Designing a minibinder against a Peptostreptococcus helix-turn-helix protein

The target is a helix-turn-helix domain-containing protein from Peptostreptococcus, or possibly one domain of it.

Target sequence: MLLNMKIARVKKNYTQIRLAEVTGISVPTIQRLEAGTADYTKTQYATLLNIASALDLTVDQLVQKEGD

Starting binder sequence: SAKELRELRVQLNANDWIDGLARALPSEEVLRILEKTREPARKNVEATGSDDAKLFFEILTKAVATQRRLVARERANQ

Computed backbone of the complex, before any changes:
């Protein structure tokens, strides 16, 4: 799980669907990235940057996993 | 702060529930459940005056608006 992604999202009172809406990224992509079932290293950097920017995170912070 | 941790707990609980529905159910069923939940949530705010209840109701209300837009977009694309 990308814990920093989840916490930052939740602090903005965004559901995963709302984050998808804000970023223009598909709901399944948001779901898989946050759950850690998608390999973020194979995700386009622009996608990661858009999500990170929406959450006021750096890409490095965004992809930091639970337990890192 | 203790206040921030209390709010985060409500935020996590509400968002995990809504996101879980969205993963498990079609978008129209999610909308029906969220809309159906607003009246009990509103009554709980009125009965308790609790900050937790108010925060939950706010999150739910925003989620209904978001879900309505999703369902509308899907219907327009059919």
């Amino acid at each position: 799980m990308l814990l920093n992604m989840k916490i930052a999202r939740v602090k903005k009172n965004y559901t995963q669907i709302r984050l998808a809406e804000v970023t223009g990224i598909s709901v399944p992509t948001i779901q898989r990235l946050e759950a850690g079932t998608a390999d973020y290293t194979k995700t386009q950097y622009a996608t990661l940057l858009n999500i990170a920017s929406a959450l006021d995170l750096t890409v490095d912070q965004l992809v930091q996993k639970e337990g890192d | 702060s203790a206040k921030e941790l209390r709010e985060l707990r409500v935020q996590l609980n509400a968002n995990d529930w809504i996101d879980g529905l969205a993963r498990a159910l079609p978008s129209e069923e999610v909308l029906r459940i969220l809309e159906k939940t607003r009246e009990p949530a509103r009554k709980n705010v009125e009965a308790t005056g609790s900050d937790d209840a108010k925060l939950f109701f706010e999150i739910l209300t925003k989620a209904v608006a978001t879900q309505r837009r999703l369902v509308a977009r899907e219907r327009a694309n059919q």

All structures here are computed, and every effect on binding is judged from those models rather than measured.

Candidate 1. The mutation is L55F, in helix 3 of the binder, where the leucine only grazes target N13. The binder carrying L55F is predicted to underperform the starting design in binding the target. The model gives it no reliable placement, so there are no new contacts to read. A rigid aromatic ring may fit poorly in the space that leucine occupies, but that is a guess. We keep L55.

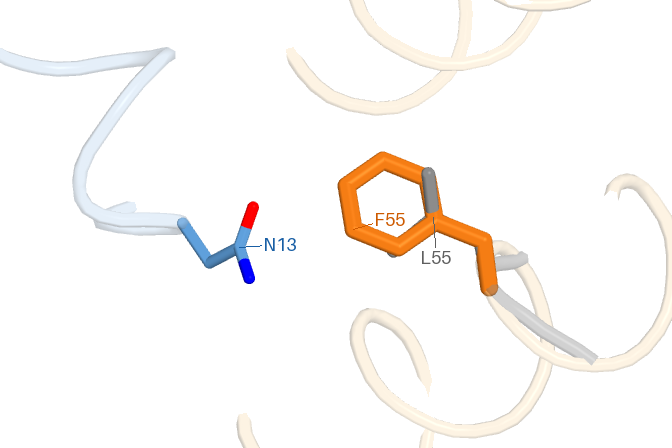
L55F laid onto the earlier design's pose beside target N13, with the old side chain gray, the new one orange and target residues blue. Each close-up shows one of several predicted models, with close polar atoms joined by dashes; some don't hold up in repeat predictions, and the text doesn't count them.

Candidate 2. The mutation is L12R, in binder helix 1, where the leucine packs against target I7 and V10. As a result of L12R, predicted affinity decreases. The bound position of this variant is uncertain. The likely difficulty is that a charged group replaces a hydrocarbon against two nonpolar side chains, on a target helix that already carries several positive charges. The starting design remains the best so far.

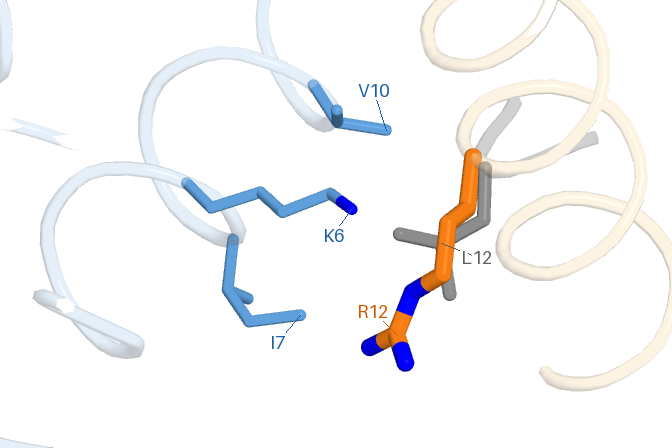
L12R laid onto the earlier design's pose, with target K6, I7 and V10.

Candidate 3. The mutation is Q11M, in helix 1, where the glutamine rests on target V10 and hydrogen-bonds to target N13. Under Q11M, the modelled interface becomes stronger. Methionine gives up the hydrogen bond but packs against target V10, K11 and N13, while binder I59 loses its contact with target N13. In this setting, the wider nonpolar contact seems to outweigh those losses. Q11M is carried forward.

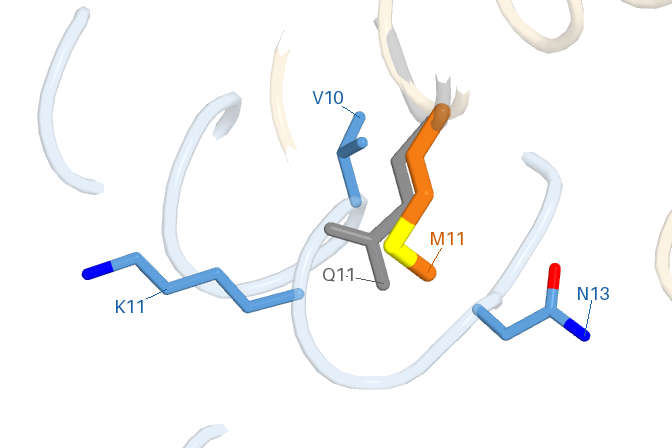
Q11M with target V10, K11 and N13.

Candidate 4. The mutation is N13R, at a position in binder helix 1 that has no consistent contact with the target. The binder carrying N13R is predicted to outperform the best design so far. The arginine makes no lasting contact either. Elsewhere, binder A22 now touches target I17, and binder D19 stops packing on target T15. These shifts do not clearly explain the gain. Arginine favors a helix more than asparagine does, so the benefit may be indirect. N13R is carried forward.

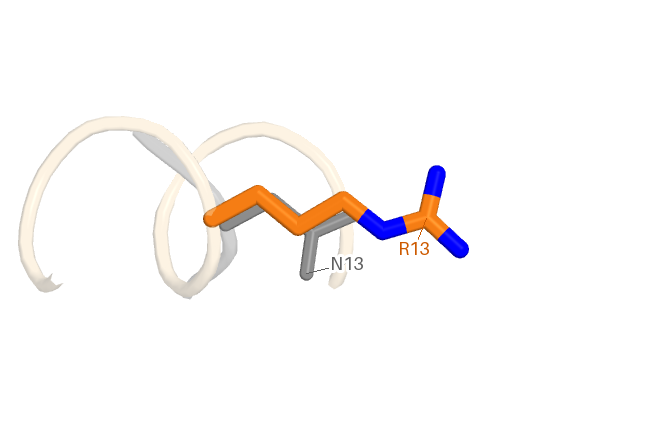
N13R on the binder, with no target residue near enough to be drawn.

Candidate 5. The mutation is N15L, in helix 1, where the asparagine at this stage packs only on target V10. As a result of N15L, computed affinity increases. Leucine keeps the V10 contact and adds target N13, Y14 and T15, the loop that follows that helix. Two contacts disappear, binder L12 with target I7 and binder A22 with target I17. We can infer that a branched nonpolar side chain fills the corner between helix and loop better than a small amide does. N15L joins Q11M and N13R in the best design so far.

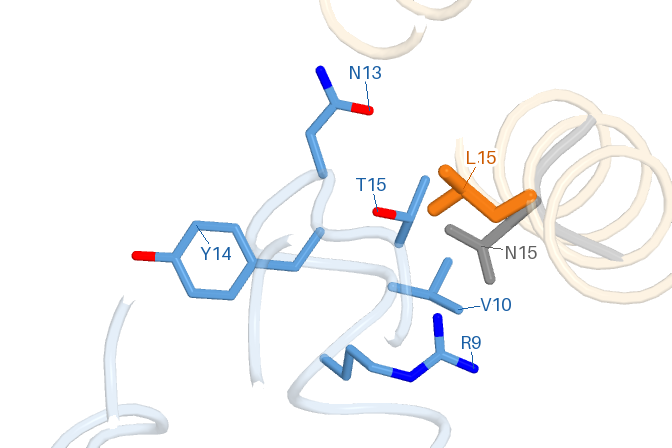
N15L with target R9, V10, N13, Y14 and T15.

Candidate 6. The mutation is L15R, which replaces the leucine lying against target V10, N13, Y14 and T15. Under L15R, the interface is predicted to become much weaker. No dependable bound arrangement emerges. A long, charged side chain is probably hard to bury in this corner, and the nearby target R9 may repel it. We keep L15.

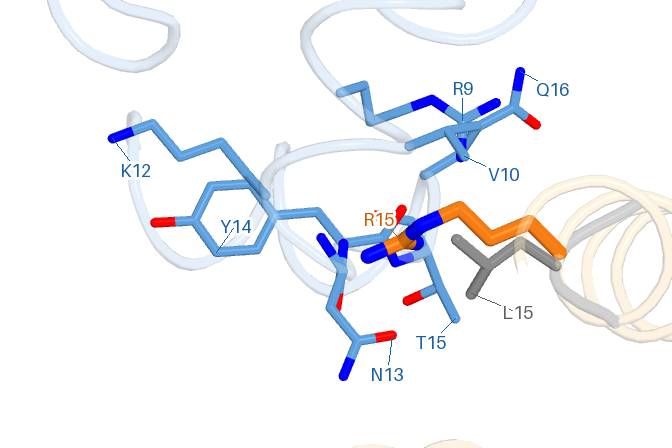
L15R laid onto the earlier design's pose, with target R9, V10, K12, N13, Y14, T15 and Q16.

Candidate 7. The mutation is D16E, in helix 1, where the aspartate forms a salt bridge with target K6. The binder carrying D16E is predicted to fall far short of the best design so far. Yet glutamate keeps the salt bridge and even packs against K6, so the contacts do not account for the loss. One possibility is that the extra methylene group makes the pairing more costly to hold in place. Note that conserving a charge does not guarantee the same outcome. D16 stays.

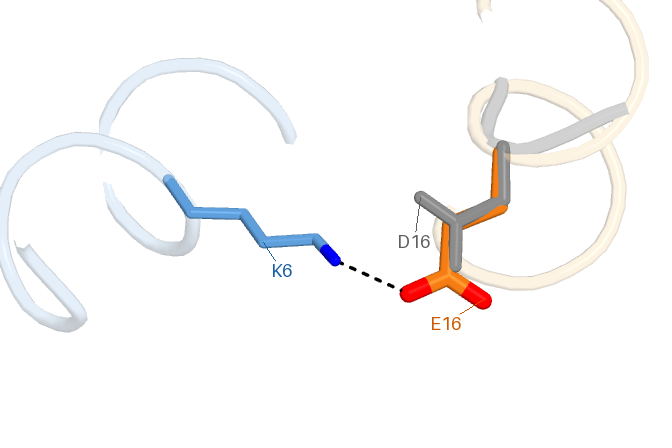
D16E with target K6.

Candidate 8. The mutation is L70M, in helix 3, where the leucine packs on target I17. With L70M, predicted affinity holds about level. Methionine makes the same contact with I17, and binder R73 adds some packing against target E21. One nonpolar side chain of similar size apparently serves as well as the other. With no clear gain, we keep L70.

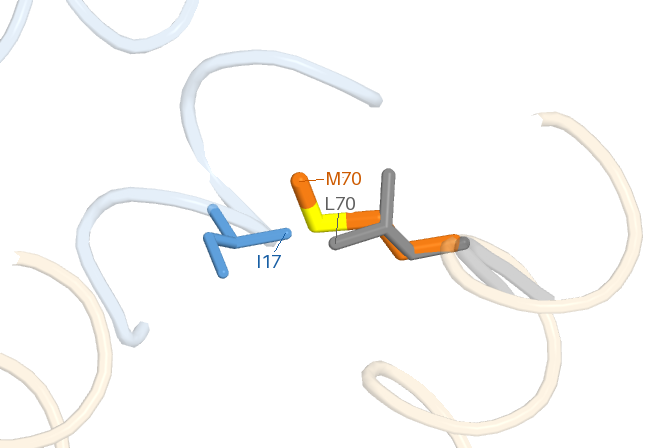
L70M with target I17.

Candidate 9. The mutation is L70W, which puts a much larger residue in place of the same leucine on target I17. Under L70W, the modelled interface becomes neither appreciably stronger nor weaker. Tryptophan reaches target I17, E21 and V27. Binder R23 gains a contact with target Q31, while binder T66 loses its contact with I17. The position seems to have room for bulk, but touching more residues brings no net benefit here. L70 again stays.

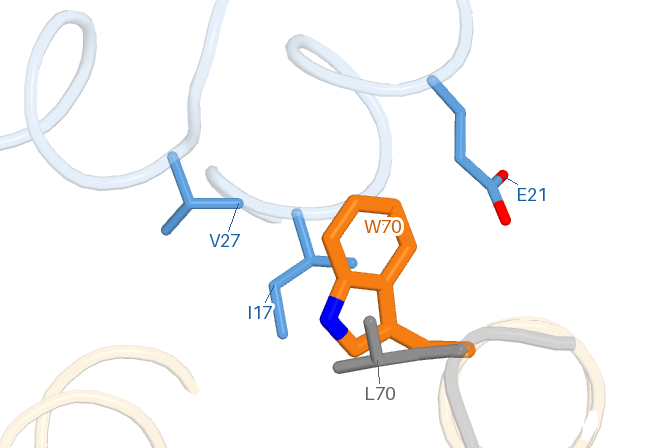
L70W with target I17, E21 and V27.

Candidate 10. The mutation is I18T, in helix 1, where the isoleucine packs on target T15. The binder carrying I18T is predicted to bind less well than the best design so far. Threonine still touches target T15, and binder D19 now packs there too. The likely cost is in the quality of the contact, since threonine is smaller and more polar and offers less hydrocarbon surface to bury. We keep I18.

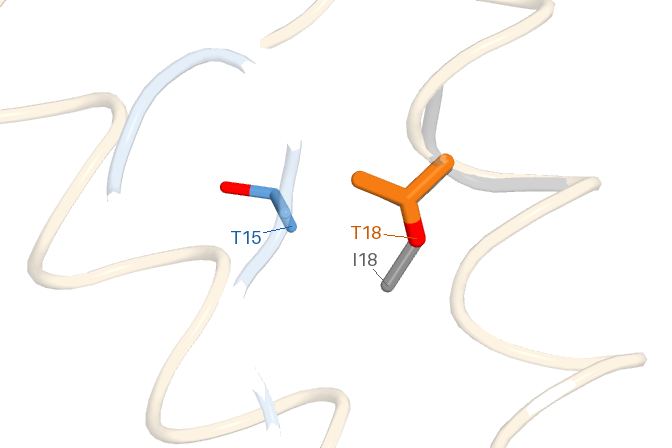
I18T with target T15.

Candidate 11. The mutation is T66Q, in helix 3, where the threonine packs against target I17 and R18. As a result of T66Q, predicted affinity drops sharply. Glutamine gains a hydrogen bond to target T15 and still touches R18, but it leaves I17. Binder I18 also loses its packing on T15, and binder R69 loses its salt bridge with target E21. The longer side chain appears to unsettle its neighbors, at a price that the new hydrogen bond cannot repay. T66 stays.

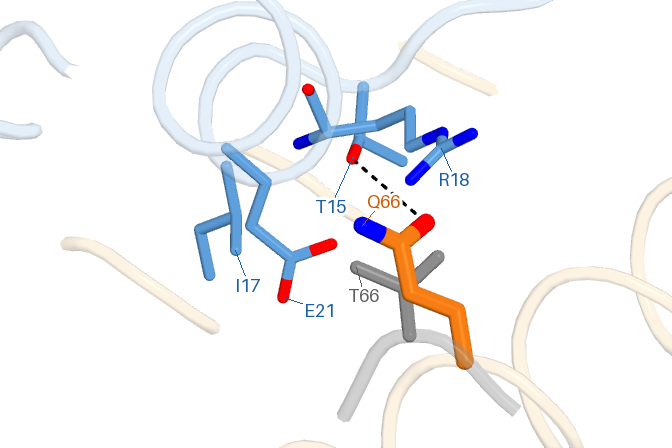
T66Q with target T15, I17, R18 and E21.

Candidate 12. The mutation is R69K, in helix 3. The arginine packs on target E21 and forms a salt bridge with it, while lying close to the like charge of target R18. Under R69K, the computed interface becomes far weaker. Lysine keeps both the salt bridge and the proximity to R18 but loses the packing on E21, and binder R23 picks up a contact with target Q31. Arginine's broad, flat guanidinium group may engage the glutamate better than lysine's compact amine, although the contacts change little for so large a loss. We keep R69.

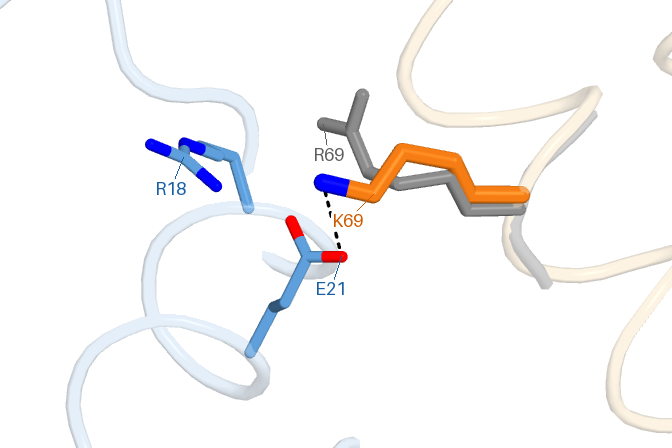
R69K with target R18 and E21.

Candidate 13. The mutation is D16M, which replaces the aspartate paired with target K6. The binder carrying D16M is predicted to underperform the best design so far by a wide margin. The model cannot place it on the target with confidence. Methionine has no charge with which to form the salt bridge, and like glutamate it is longer than aspartate. Taken together, the two variants suggest that this position needs both a negative charge and a short reach. D16 stays.

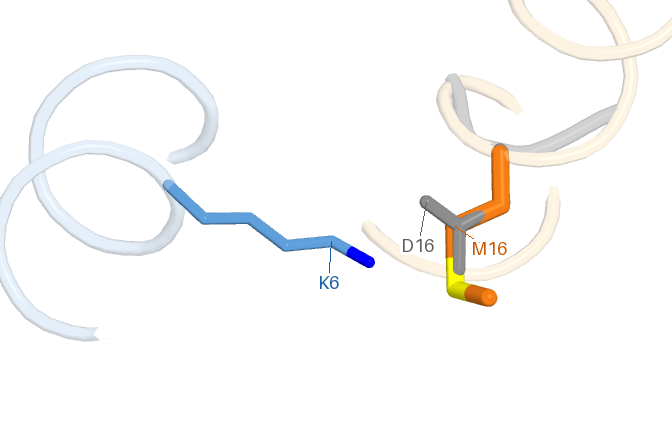
D16M laid onto the earlier design's pose, with target K6.

Candidate 14. The mutation is L15Q, again at the leucine that covers target V10, N13, Y14 and T15. With L15Q, predicted affinity falls steeply. How this variant sits on the target is left unresolved. Glutamine is neutral, so charge alone cannot explain the results at this position. Asparagine, arginine and glutamine all fare worse than leucine, which points to nonpolar packing as the thing this corner rewards. We keep L15.

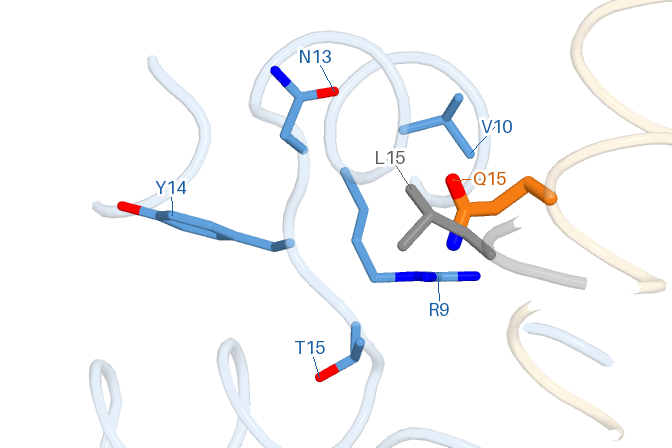
L15Q with target R9, V10, N13, Y14 and T15.

Candidate 15. The mutation is K62L, in helix 3, where the lysine makes only marginal contact with target N13. Under K62L, the interface is expected to become much weaker. No trustworthy complex is obtained, and the slight original contact does not explain the size of the effect. The lysine may matter to the binder's own structure or surface polarity. K62 stays.

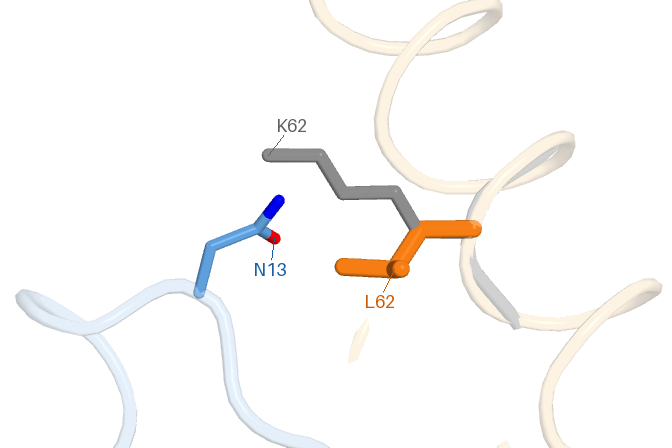
K62L laid onto the earlier design's pose, with target N13.

Candidate 16. The mutation is M11Q, which restores the original residue in helix 1, where the methionine by now only brushes target V10. The binder carrying M11Q is predicted to outperform the best design so far. Glutamine packs on target V10 and hydrogen-bonds to both the V10 backbone and target N13, and binder I59 regains its contact with that asparagine. The opposite mutation was favored in candidate 3, before N13R and N15L were present. Plausibly, L15 now supplies the nonpolar cover for target V10 and N13, leaving position 11 more useful for hydrogen bonding. M11Q is kept, and it shows why an early choice is worth retesting once its neighbors change.

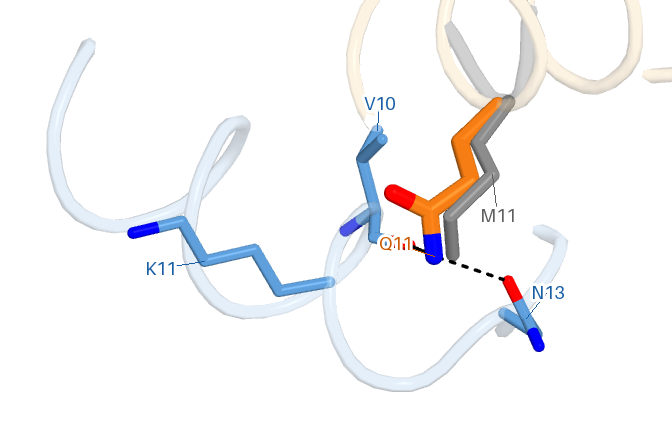
M11Q with target V10, K11 and N13.

The best design overall is candidate 16, which differs from the start only by N13R and N15L. It is predicted to bind far better than the starting design, and its interface is modelled with confidence.

Final binder sequence: SAKELRELRVQLRALDWIDGLARALPSEEVLRILEKTREPARKNVEATGSDDAKLFFEILTKAVATQRRLVARERANQ

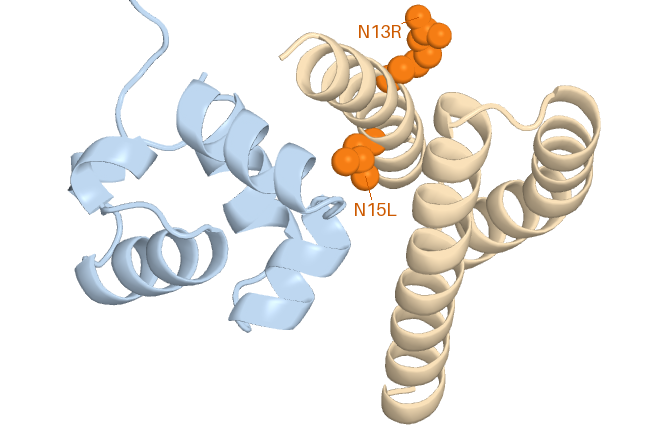
The whole final complex, with the target pale blue, the binder pale orange and the side chains that differ from the start as orange spheres.

What does this target want from a binder? On binder helix 1, the predictions favor nonpolar side chains along target V10 and the loop after it: L12 on V10, L15 between helix and loop, and I18 on T15. Polar residues border this patch. With L15 in place, Q11 is preferred for its hydrogen bonds to target V10 and N13, and the short, acidic D16 pairs with target K6. Binder D19 bridges to target R9 and hydrogen-bonds to the Q16 backbone, though it was never varied. Arginine is favored over asparagine at binder position 13, without a steady contact of its own.

On helix 3, the models favor the compact T66 against target I17 and R18, and arginine at position 69 against target E21. Binder R73 also pairs with E21 and I59 packs on target N13, both untested. Position 70 accepts leucine, methionine or tryptophan about equally over target I17.

The predictions argue against charged or polar replacements for binder L12, L15 and I18, longer side chains at 16 and 66, and lysine at 69. They also disfavor L55F and K62L, so a residue that hardly meets the target should not be assumed free to change.